Designing a minibinder against a bacteriophage head-tail adaptor

The target is a bacteriophage head-tail adaptor from Clostridium.

Target sequence: MFSYFYNKEVYTITKTKVKNDLGQLVESYSKDKSFKADIQSLTEKSMTRTWGRNLEATLEMYTDIALKVDDIVLYNNETYVIEARVNWDSYSIYALKECDINVTK

Starting binder sequence: PSEKMKEEMKKILVEMLLELLEMQDEIKRLEKEDKKEAKRVEKKFIEKKREWRFLAHDYGVDLKDVYEEVDKILAQ

Structure prediction before any mutation:
């Protein structure tokens, strides 16, 4: 077990292109894979100690899963974009910023 | 930090993780009986978990080693 505290369910979001009524390719977002993570509110102390700069993110996420800045995840029925990432020895820390996208699945 | 300081900090982090696991169980029990107290303990739990992670980082202690030691203790 990599962490006793990974107890929140999170989904990765995949982006695909579909045709609209005008025959144009537009982006569509759907749930992909689920994973477990530890998620908590970002605090002023976290911003200083972990990130060293101001972020728009409201949550921080601890997980073993490799994700990239600008990836989108779904947690607690809200979509978040990854604003920042820090890799520590045992795990990665992600700063999550709310985003407004429609997830179809 | 010296290797001796890292080893001493590892022992402290193991103890803190055991305490955190006890708090997690207490929160689950309290959620059924007293939701206000459960929320109070949960706030302390989150703060202690952050402190535990910061200490590991500051001393260069790999939490994987802490998890392995706690797994051994709990398997006994």
């Amino acid at each position: 077990m990599f962490s006793y505290f990974y107890n929140k369910e999170v989904y990765t979001i995949t982006k695909t292109k579909v045709k609209n009524d005008l025959g144009q390719l537009v982006e569509s977002y759907s749930k992909d894979k689920s994973f477990k993570a530890d998620i908590q509110s970002l605090t002023e102390k976290s911003m200083t100690r972990t990130w060293g700069r101001n972020l728009e993110a409201t949550l921080e996420m601890y997980t073993d899963i490799a994700l990239k800045v600008d990836d989108i995840v779904l947690y607690n029925n809200e979509t978040y974009v990854i604003e920042a990432r820090v890799n520590w020895d045992s795990y990665s820390i992600y700063a999550l910023k709310e985003c407004d996208i429609n997830v179809t699945k | 930090p010296s290797e001796k300081m890292k080893e001493e900090m590892k022992k402290i982090l193991v103890e803190m993780l055991l305490e955190l696991l006890e708090m997690q169980d207490e929160i689950k029990r309290l959620e059924k009986e007293d939701k206000k107290e459960a929320k109070r303990v949960e706030k302390k739990f989150i703060e202690k978990k952050r402190e535990w992670r910061f200490l590991a980082h500051d001393y260069g202690v790999d939490l994987k080693d802490v998890y392995e030691e706690v797994d051994k203790i709990l398997a006994q």

Every structure and outcome described here is predicted by a model, and none comes from an experiment.

What happens when the binder takes Leu17Glu in helix 1, His57Phe in helix 2 and Leu74Arg in helix 3?

Prediction: Binding is predicted to be far weaker, and the starting design remains the parent sequence. In the parent, Leu17 rests against target Tyr4 and Phe5, His57 meets target Trp88, and Leu74 grazes target Tyr4. The variant cannot be placed reliably on the target. Burying a charge among aromatic rings at position 17 could be costly, but no mutation can be singled out.

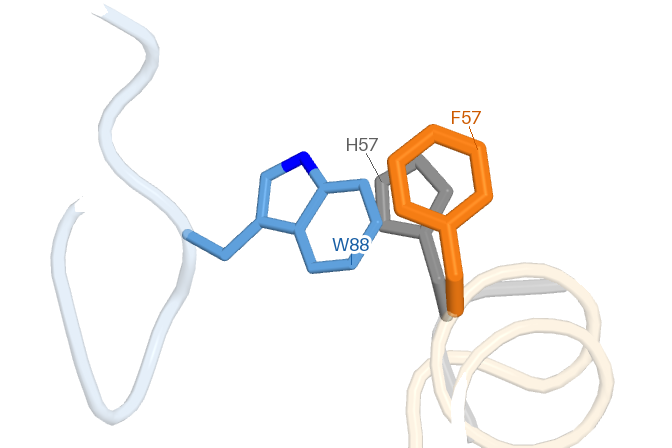
His57Phe beside target Trp88, with the variant laid onto the parent's pose, the old side chain in gray, the new one in orange and the target residue in blue. Throughout, dashed lines are the polar contacts of just the one model drawn; the discussion ignores those that don't recur across predictions.

What does Leu74Phe do on its own in helix 3?

Prediction: Predicted binding is about the same, and the mutation is not kept. The larger ring settles against target Tyr4, which leucine only brushes. Binder Lys64 also gains contact with target Ser90, while the backbone of binder Leu63 loses its hydrogen bond to that serine, so gains and losses may cancel.

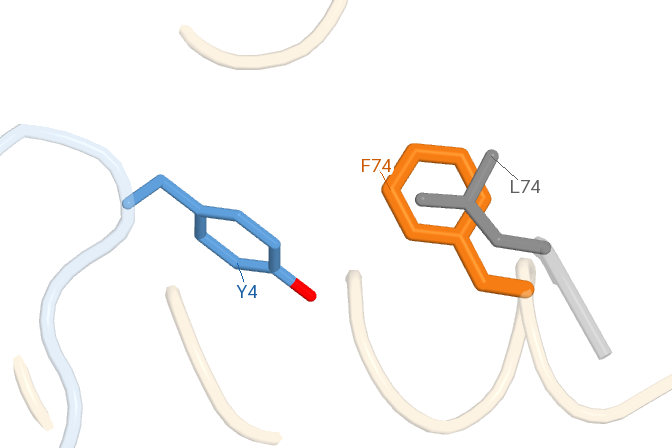
Leu74Phe next to target Tyr4.

How does Gln24Met, in helix 1, compare with the parent sequence?

Prediction: It leaves predicted binding essentially unchanged, so Gln24 stays. Both the polar amide and the nonpolar methionine lie against target Phe5. Contacts shift elsewhere: binder Arg53 gains a hydrogen bond to target Gln40, for example, while binder Arg50 loses its salt bridge to target Glu60.

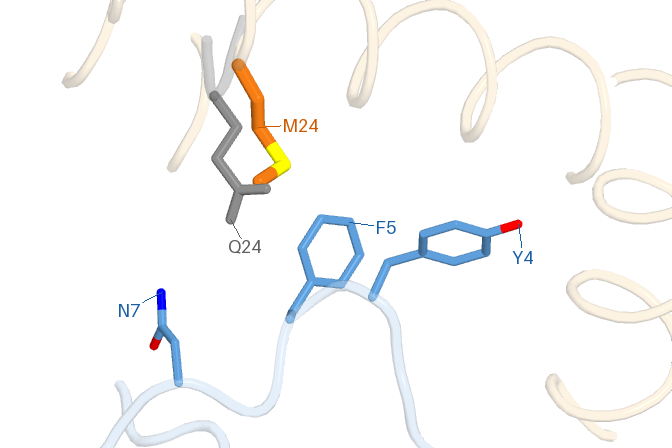
Gln24Met with target Tyr4, Phe5 and Asn7.

What follows from combining Gln24Leu, Phe54Gln and Asp71Val, one in each helix?

Prediction: The combination is predicted to weaken binding greatly and is dropped. In the parent, Gln24 touches target Phe5, Phe54 lies against target Arg49, and Asp71 hydrogen-bonds to target Tyr4. Glutamine lacks the ring and valine cannot make that side-chain bond, but the variant has no dependable pose to show which change matters.

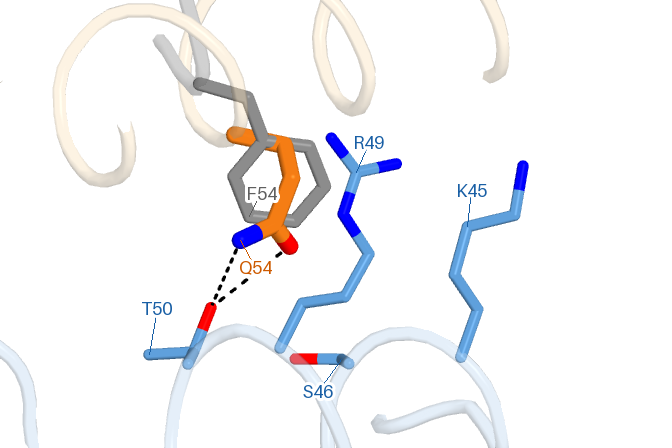
Phe54Gln near target Lys45, Ser46, Arg49 and Thr50.

How does the binder respond to Leu17Asn in helix 1 with Phe45Asn and Arg53Glu in helix 2?

Prediction: Predicted binding is much weaker, and the parent sequence stands. No convincing bound arrangement emerges. Leu17 and Phe45 normally give target Phe5 a nonpolar surface, while Arg53 pairs with target Asp38 and leans on target Tyr62. Small amides probably cover Phe5 poorly, and glutamate could repel Asp38, though these effects are not separated.

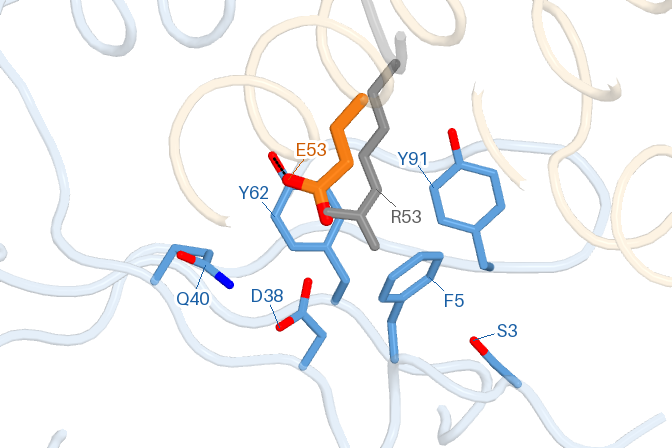
Arg53Glu among target Ser3, Phe5, Asp38, Gln40, Tyr62 and Tyr91.

What is the effect of Asp62Asn, in the loop between helices 2 and 3?

Prediction: There is little change in predicted binding, and Asp62 is retained. Aspartate hydrogen-bonds to target Ser90, whereas asparagine only skims target Asp89 and Ser90. The bond may be worth little, or removing a negative charge near Asp89 may offset its loss.

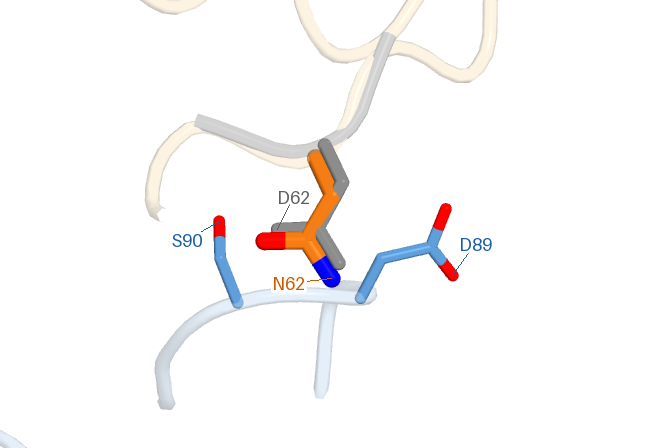
Asp62Asn beside target Asp89 and Ser90.

What happens when Phe54Tyr adds a hydroxyl group in helix 2?

Prediction: The mutation is predicted to strengthen binding, and this variant becomes the parent sequence. Tyrosine preserves the contact with target Arg49, reaches target Trp88 and hydrogen-bonds to target Thr50. The site appears to suit a ring with a polar tip. Farther away, binder Lys64 picks up contact with target Met1.

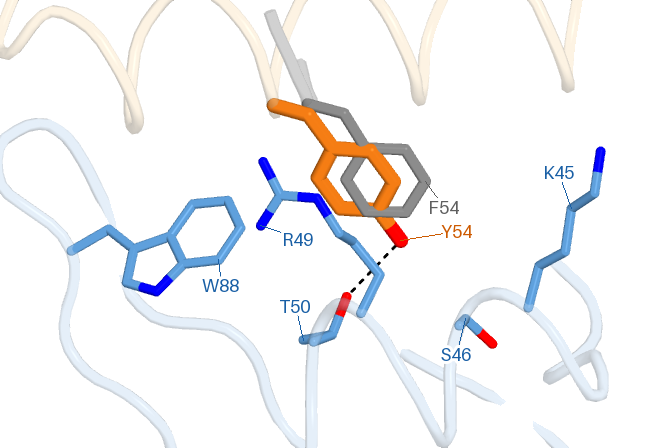
Phe54Tyr with target Lys45, Ser46, Arg49, Thr50 and Trp88.

How does Tyr54Ala fare at the same position?

Prediction: Predicted binding is weaker, so Tyr54 stays. Alanine hardly reaches target Arg49 and gives up both the contact with target Trp88 and the hydrogen bond to target Thr50. A methyl group seems too short to span this part of the surface.

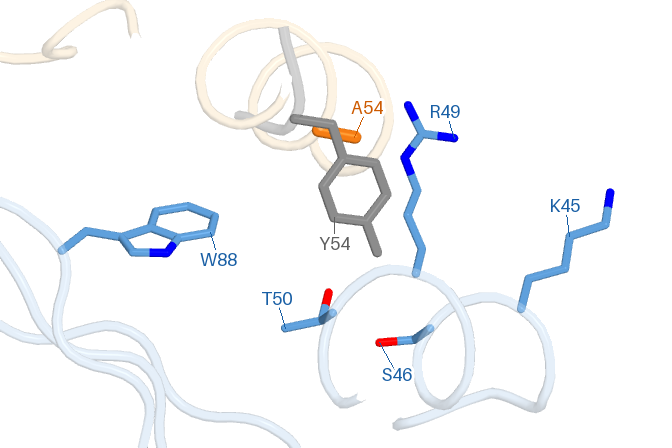
Tyr54Ala with target Lys45, Ser46, Arg49, Thr50 and Trp88.

What about Tyr54Asp, which puts a negative charge there?

Prediction: This is predicted to weaken binding and is not carried forward. Aspartate still touches target Arg49 and forms a salt bridge with it, but no longer engages target Thr50 or Trp88. Binder Asp62 also sits close to the like charge of target Asp89. The new ion pair apparently cannot replace what the ring and hydroxyl provide.

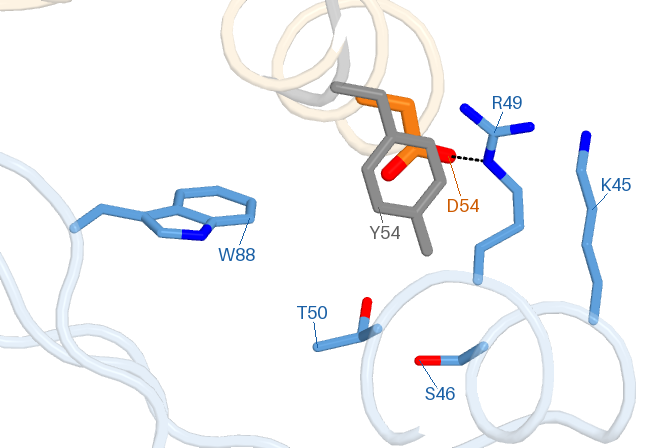
Tyr54Asp with target Lys45, Ser46, Arg49, Thr50 and Trp88.

What does Lys49Gln, earlier in helix 2, do?

Prediction: The variant has weaker predicted binding, and Lys49 is kept. Both side chains lie along target Phe5, but glutamine trades the salt bridge with target Asp38 for hydrogen bonds to target Asp38 and Gln40. Binder Tyr67 also loses touch with target Met1. Neutral hydrogen bonds seem a poor substitute for a positive charge here.

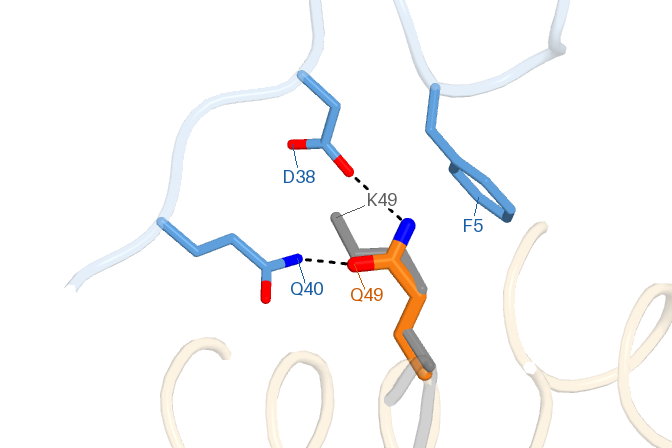
Lys49Gln near target Phe5, Asp38 and Gln40.

How does His57Gly, late in helix 2, affect the design?

Prediction: It is predicted to weaken binding and is set aside. Histidine rests against target Trp88, which glycine scarcely contacts, and binder Tyr54 loses its hold on that ring too. Polar contacts appear elsewhere, including a salt bridge from binder Glu51 to target Lys45. They may not make up for uncovering Trp88, and glycine could also loosen the helix.

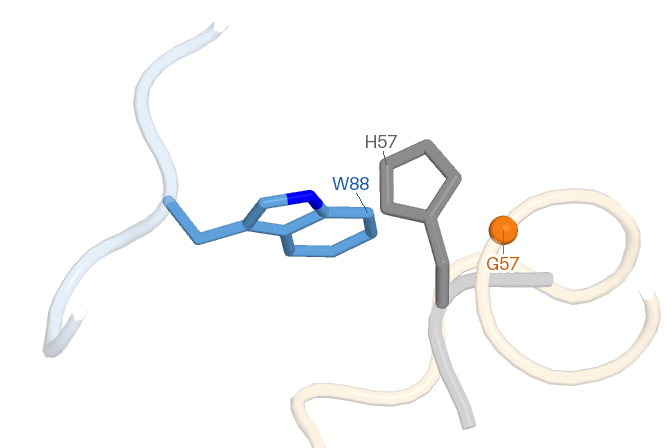
His57Gly beside target Trp88.

What comes of Tyr67Asp in helix 3?

Prediction: Predicted binding is stronger, and Asp67 joins Tyr54 in the parent sequence. Tyrosine touches target Met1, Ser3 and Tyr4 and hydrogen-bonds to Ser3, whereas aspartate touches only Tyr4. The contacts do not explain the gain.

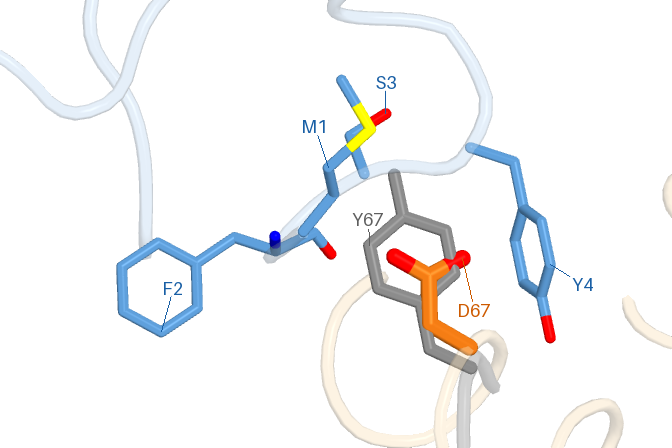
Tyr67Asp with target Met1, Phe2, Ser3 and Tyr4.

What happens when Leu21Phe places a ring in helix 1?

Prediction: The mutation is predicted to weaken binding, so Leu21 remains. Either residue contacts target Tyr4 and Phe5. With phenylalanine, Tyr4 gains a backbone hydrogen bond with binder Asp67 but loses contact with binder Leu74. The bulkier side chain may disturb the fit around Tyr4.

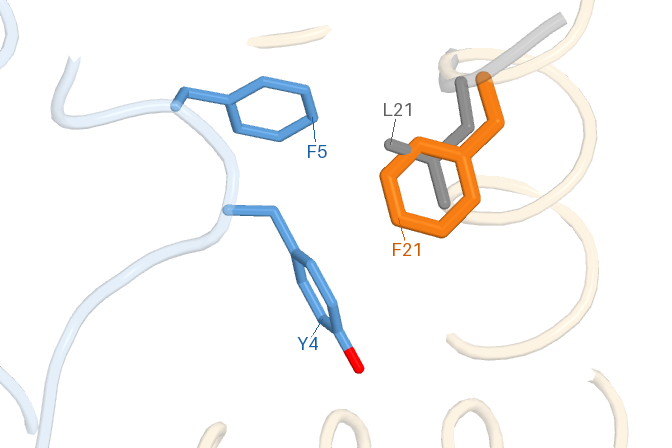
Leu21Phe beside target Tyr4 and Phe5.

How do Glu7Ala and Gln24Arg in helix 1 perform together with Glu51Asp in helix 2?

Prediction: Together they are predicted to strengthen binding, and all three enter the parent sequence. Position 7 has no lasting contact with the target before or after. Arg24 exchanges glutamine's contact with target Phe5 for a hydrogen bond to the backbone of target Tyr4. Asp51 forms a salt bridge with target Lys45, where glutamate has no consistent partner. Either new interaction could help, but the credit belongs to the set.

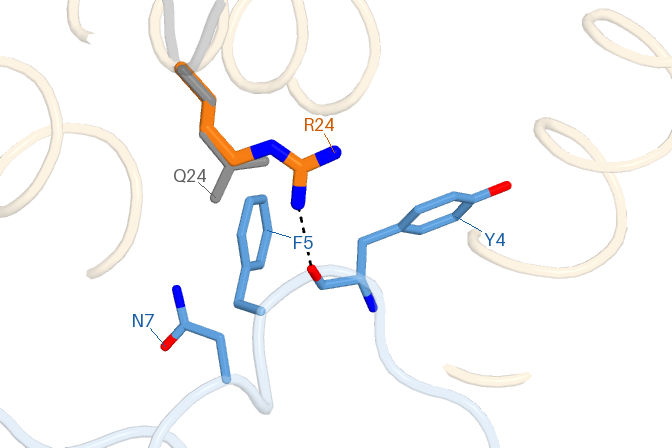
Gln24Arg with target Tyr4, Phe5 and Asn7.

What is the result of Met5Glu, Phe45Tyr and Asp67Tyr, in helices 1, 2 and 3 respectively?

Prediction: Predicted binding is weaker, and none is adopted. Position 5 stays out of the interface, Tyr45 meets target Phe5 as phenylalanine does, and Tyr67 extends beyond target Tyr4 to target Phe2 and Ser3. Binder Leu21 loses contact with Phe5. The result agrees with the earlier preference for Asp67, although the other mutations may contribute.

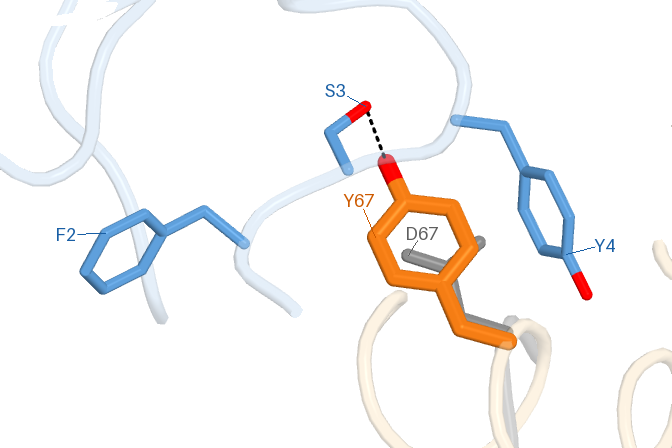
Asp67Tyr near target Phe2, Ser3 and Tyr4.

How does Leu21Val, in helix 1, compare with the parent?

Prediction: Valine is predicted to weaken binding, and leucine stays. The shorter side chain still reaches target Tyr4 but not target Phe5, while binder Asp71 gains a backbone hydrogen bond with Tyr4. Since phenylalanine also fares worse, position 21 seems to need leucine's size and shape as well as its nonpolar character.

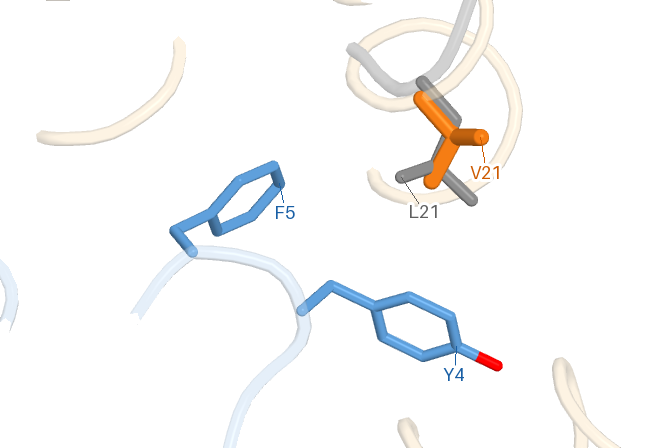
Leu21Val beside target Tyr4 and Phe5.

What does Lys49Met do in helix 2?

Prediction: Binding is predicted to be weaker, leaving the parent sequence as it is. Methionine maintains contact with target Phe5 but cannot form the salt bridge to target Asp38, and binder Tyr54 loses its hydrogen bond to target Thr50. As with glutamine, the missing positive charge is a likely cause.

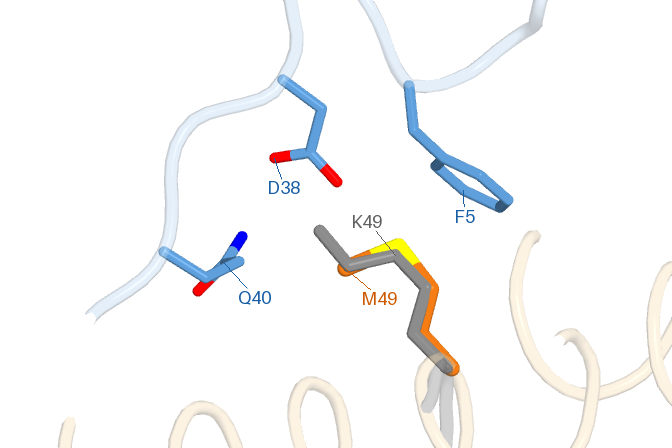
Lys49Met near target Phe5, Asp38 and Gln40.

What happens with Leu21Pro in helix 1 plus Ile46Leu and His57Phe in helix 2?

Prediction: Predicted binding is far weaker, and the variant is discarded. Its position on the target is uncertain. In the parent, Leu21 contacts target Tyr4 and Phe5, Ile46 contacts target Gln40, and His57 contacts target Trp88. Proline may break helix 1, but His57Phe has now appeared in two sharply weakened predictions without being tested alone, so the cause remains open.

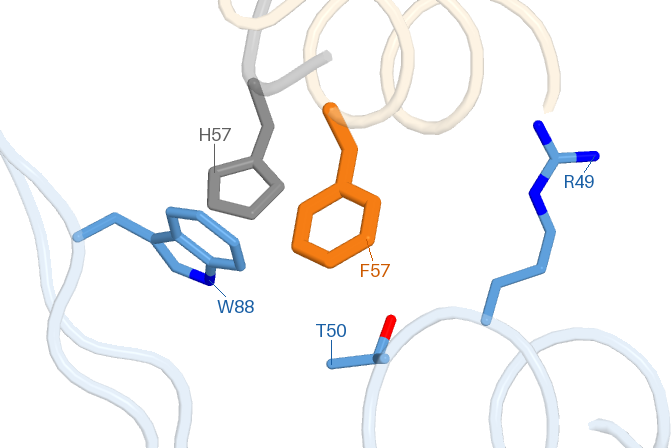
His57Phe with target Arg49, Thr50 and Trp88.

What is the effect of Leu20Met in helix 1?

Prediction: Predicted binding holds roughly steady, and the mutation is not kept. Leucine and methionine both sit against target Phe5, suggesting that either nonpolar side chain can fill this space.

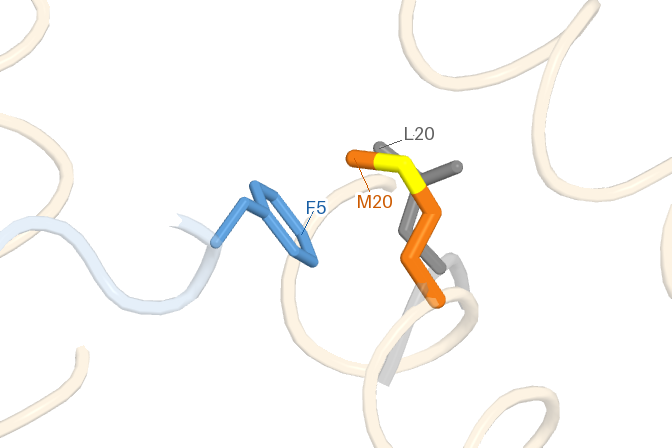
Leu20Met next to target Phe5.

The best design overall carries Glu7Ala, Gln24Arg, Glu51Asp, Phe54Tyr and Tyr67Asp. Its predicted binding is far stronger than that of the starting design, and its interface is modelled with confidence.

Final binder sequence: PSEKMKAEMKKILVEMLLELLEMRDEIKRLEKEDKKEAKRVEKKFIEKKRDWRYLAHDYGVDLKDVDEEVDKILAQ

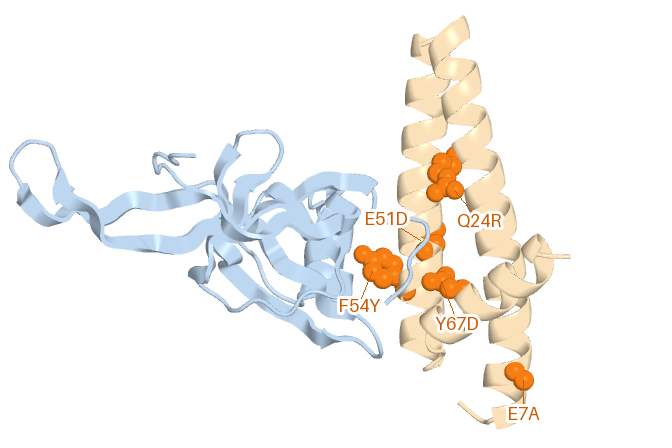
The whole final complex, with the target in pale blue, the binder in pale orange and the side chains that differ from the start as orange spheres.

The predictions favor a largely nonpolar cradle for target Tyr4 and Phe5, built from binder Leu17, Leu20, Leu21, Phe45, Trp52, Val70 and Leu74. Position 21 prefers leucine to a larger or smaller replacement, while position 20 tolerates methionine and position 74 phenylalanine. Around the cradle, binder Arg24 and Asp71 hydrogen-bond to target Tyr4, and position 67 does better with aspartate than tyrosine.

Along helix 2, the favored design matches the target's charges. Binder Lys49 and Arg53 pair with target Asp38, binder Arg50 with target Glu60, binder Asp51 with target Lys45, and binder Asp58 with target Arg49. Of these, only Lys49 is tested by single mutations. The same helix does best with tyrosine at position 54, spanning target Arg49, Thr50 and Trp88, and histidine at position 57 against Trp88.

The predictions argue against neutralizing binder Lys49, resizing Leu21, or replacing the rings at positions 54 and 57 with small side chains. Polar residues at positions 17 and 45, an acid at 53 and proline at 21 also look unfavorable, though that evidence comes only from combined mutations.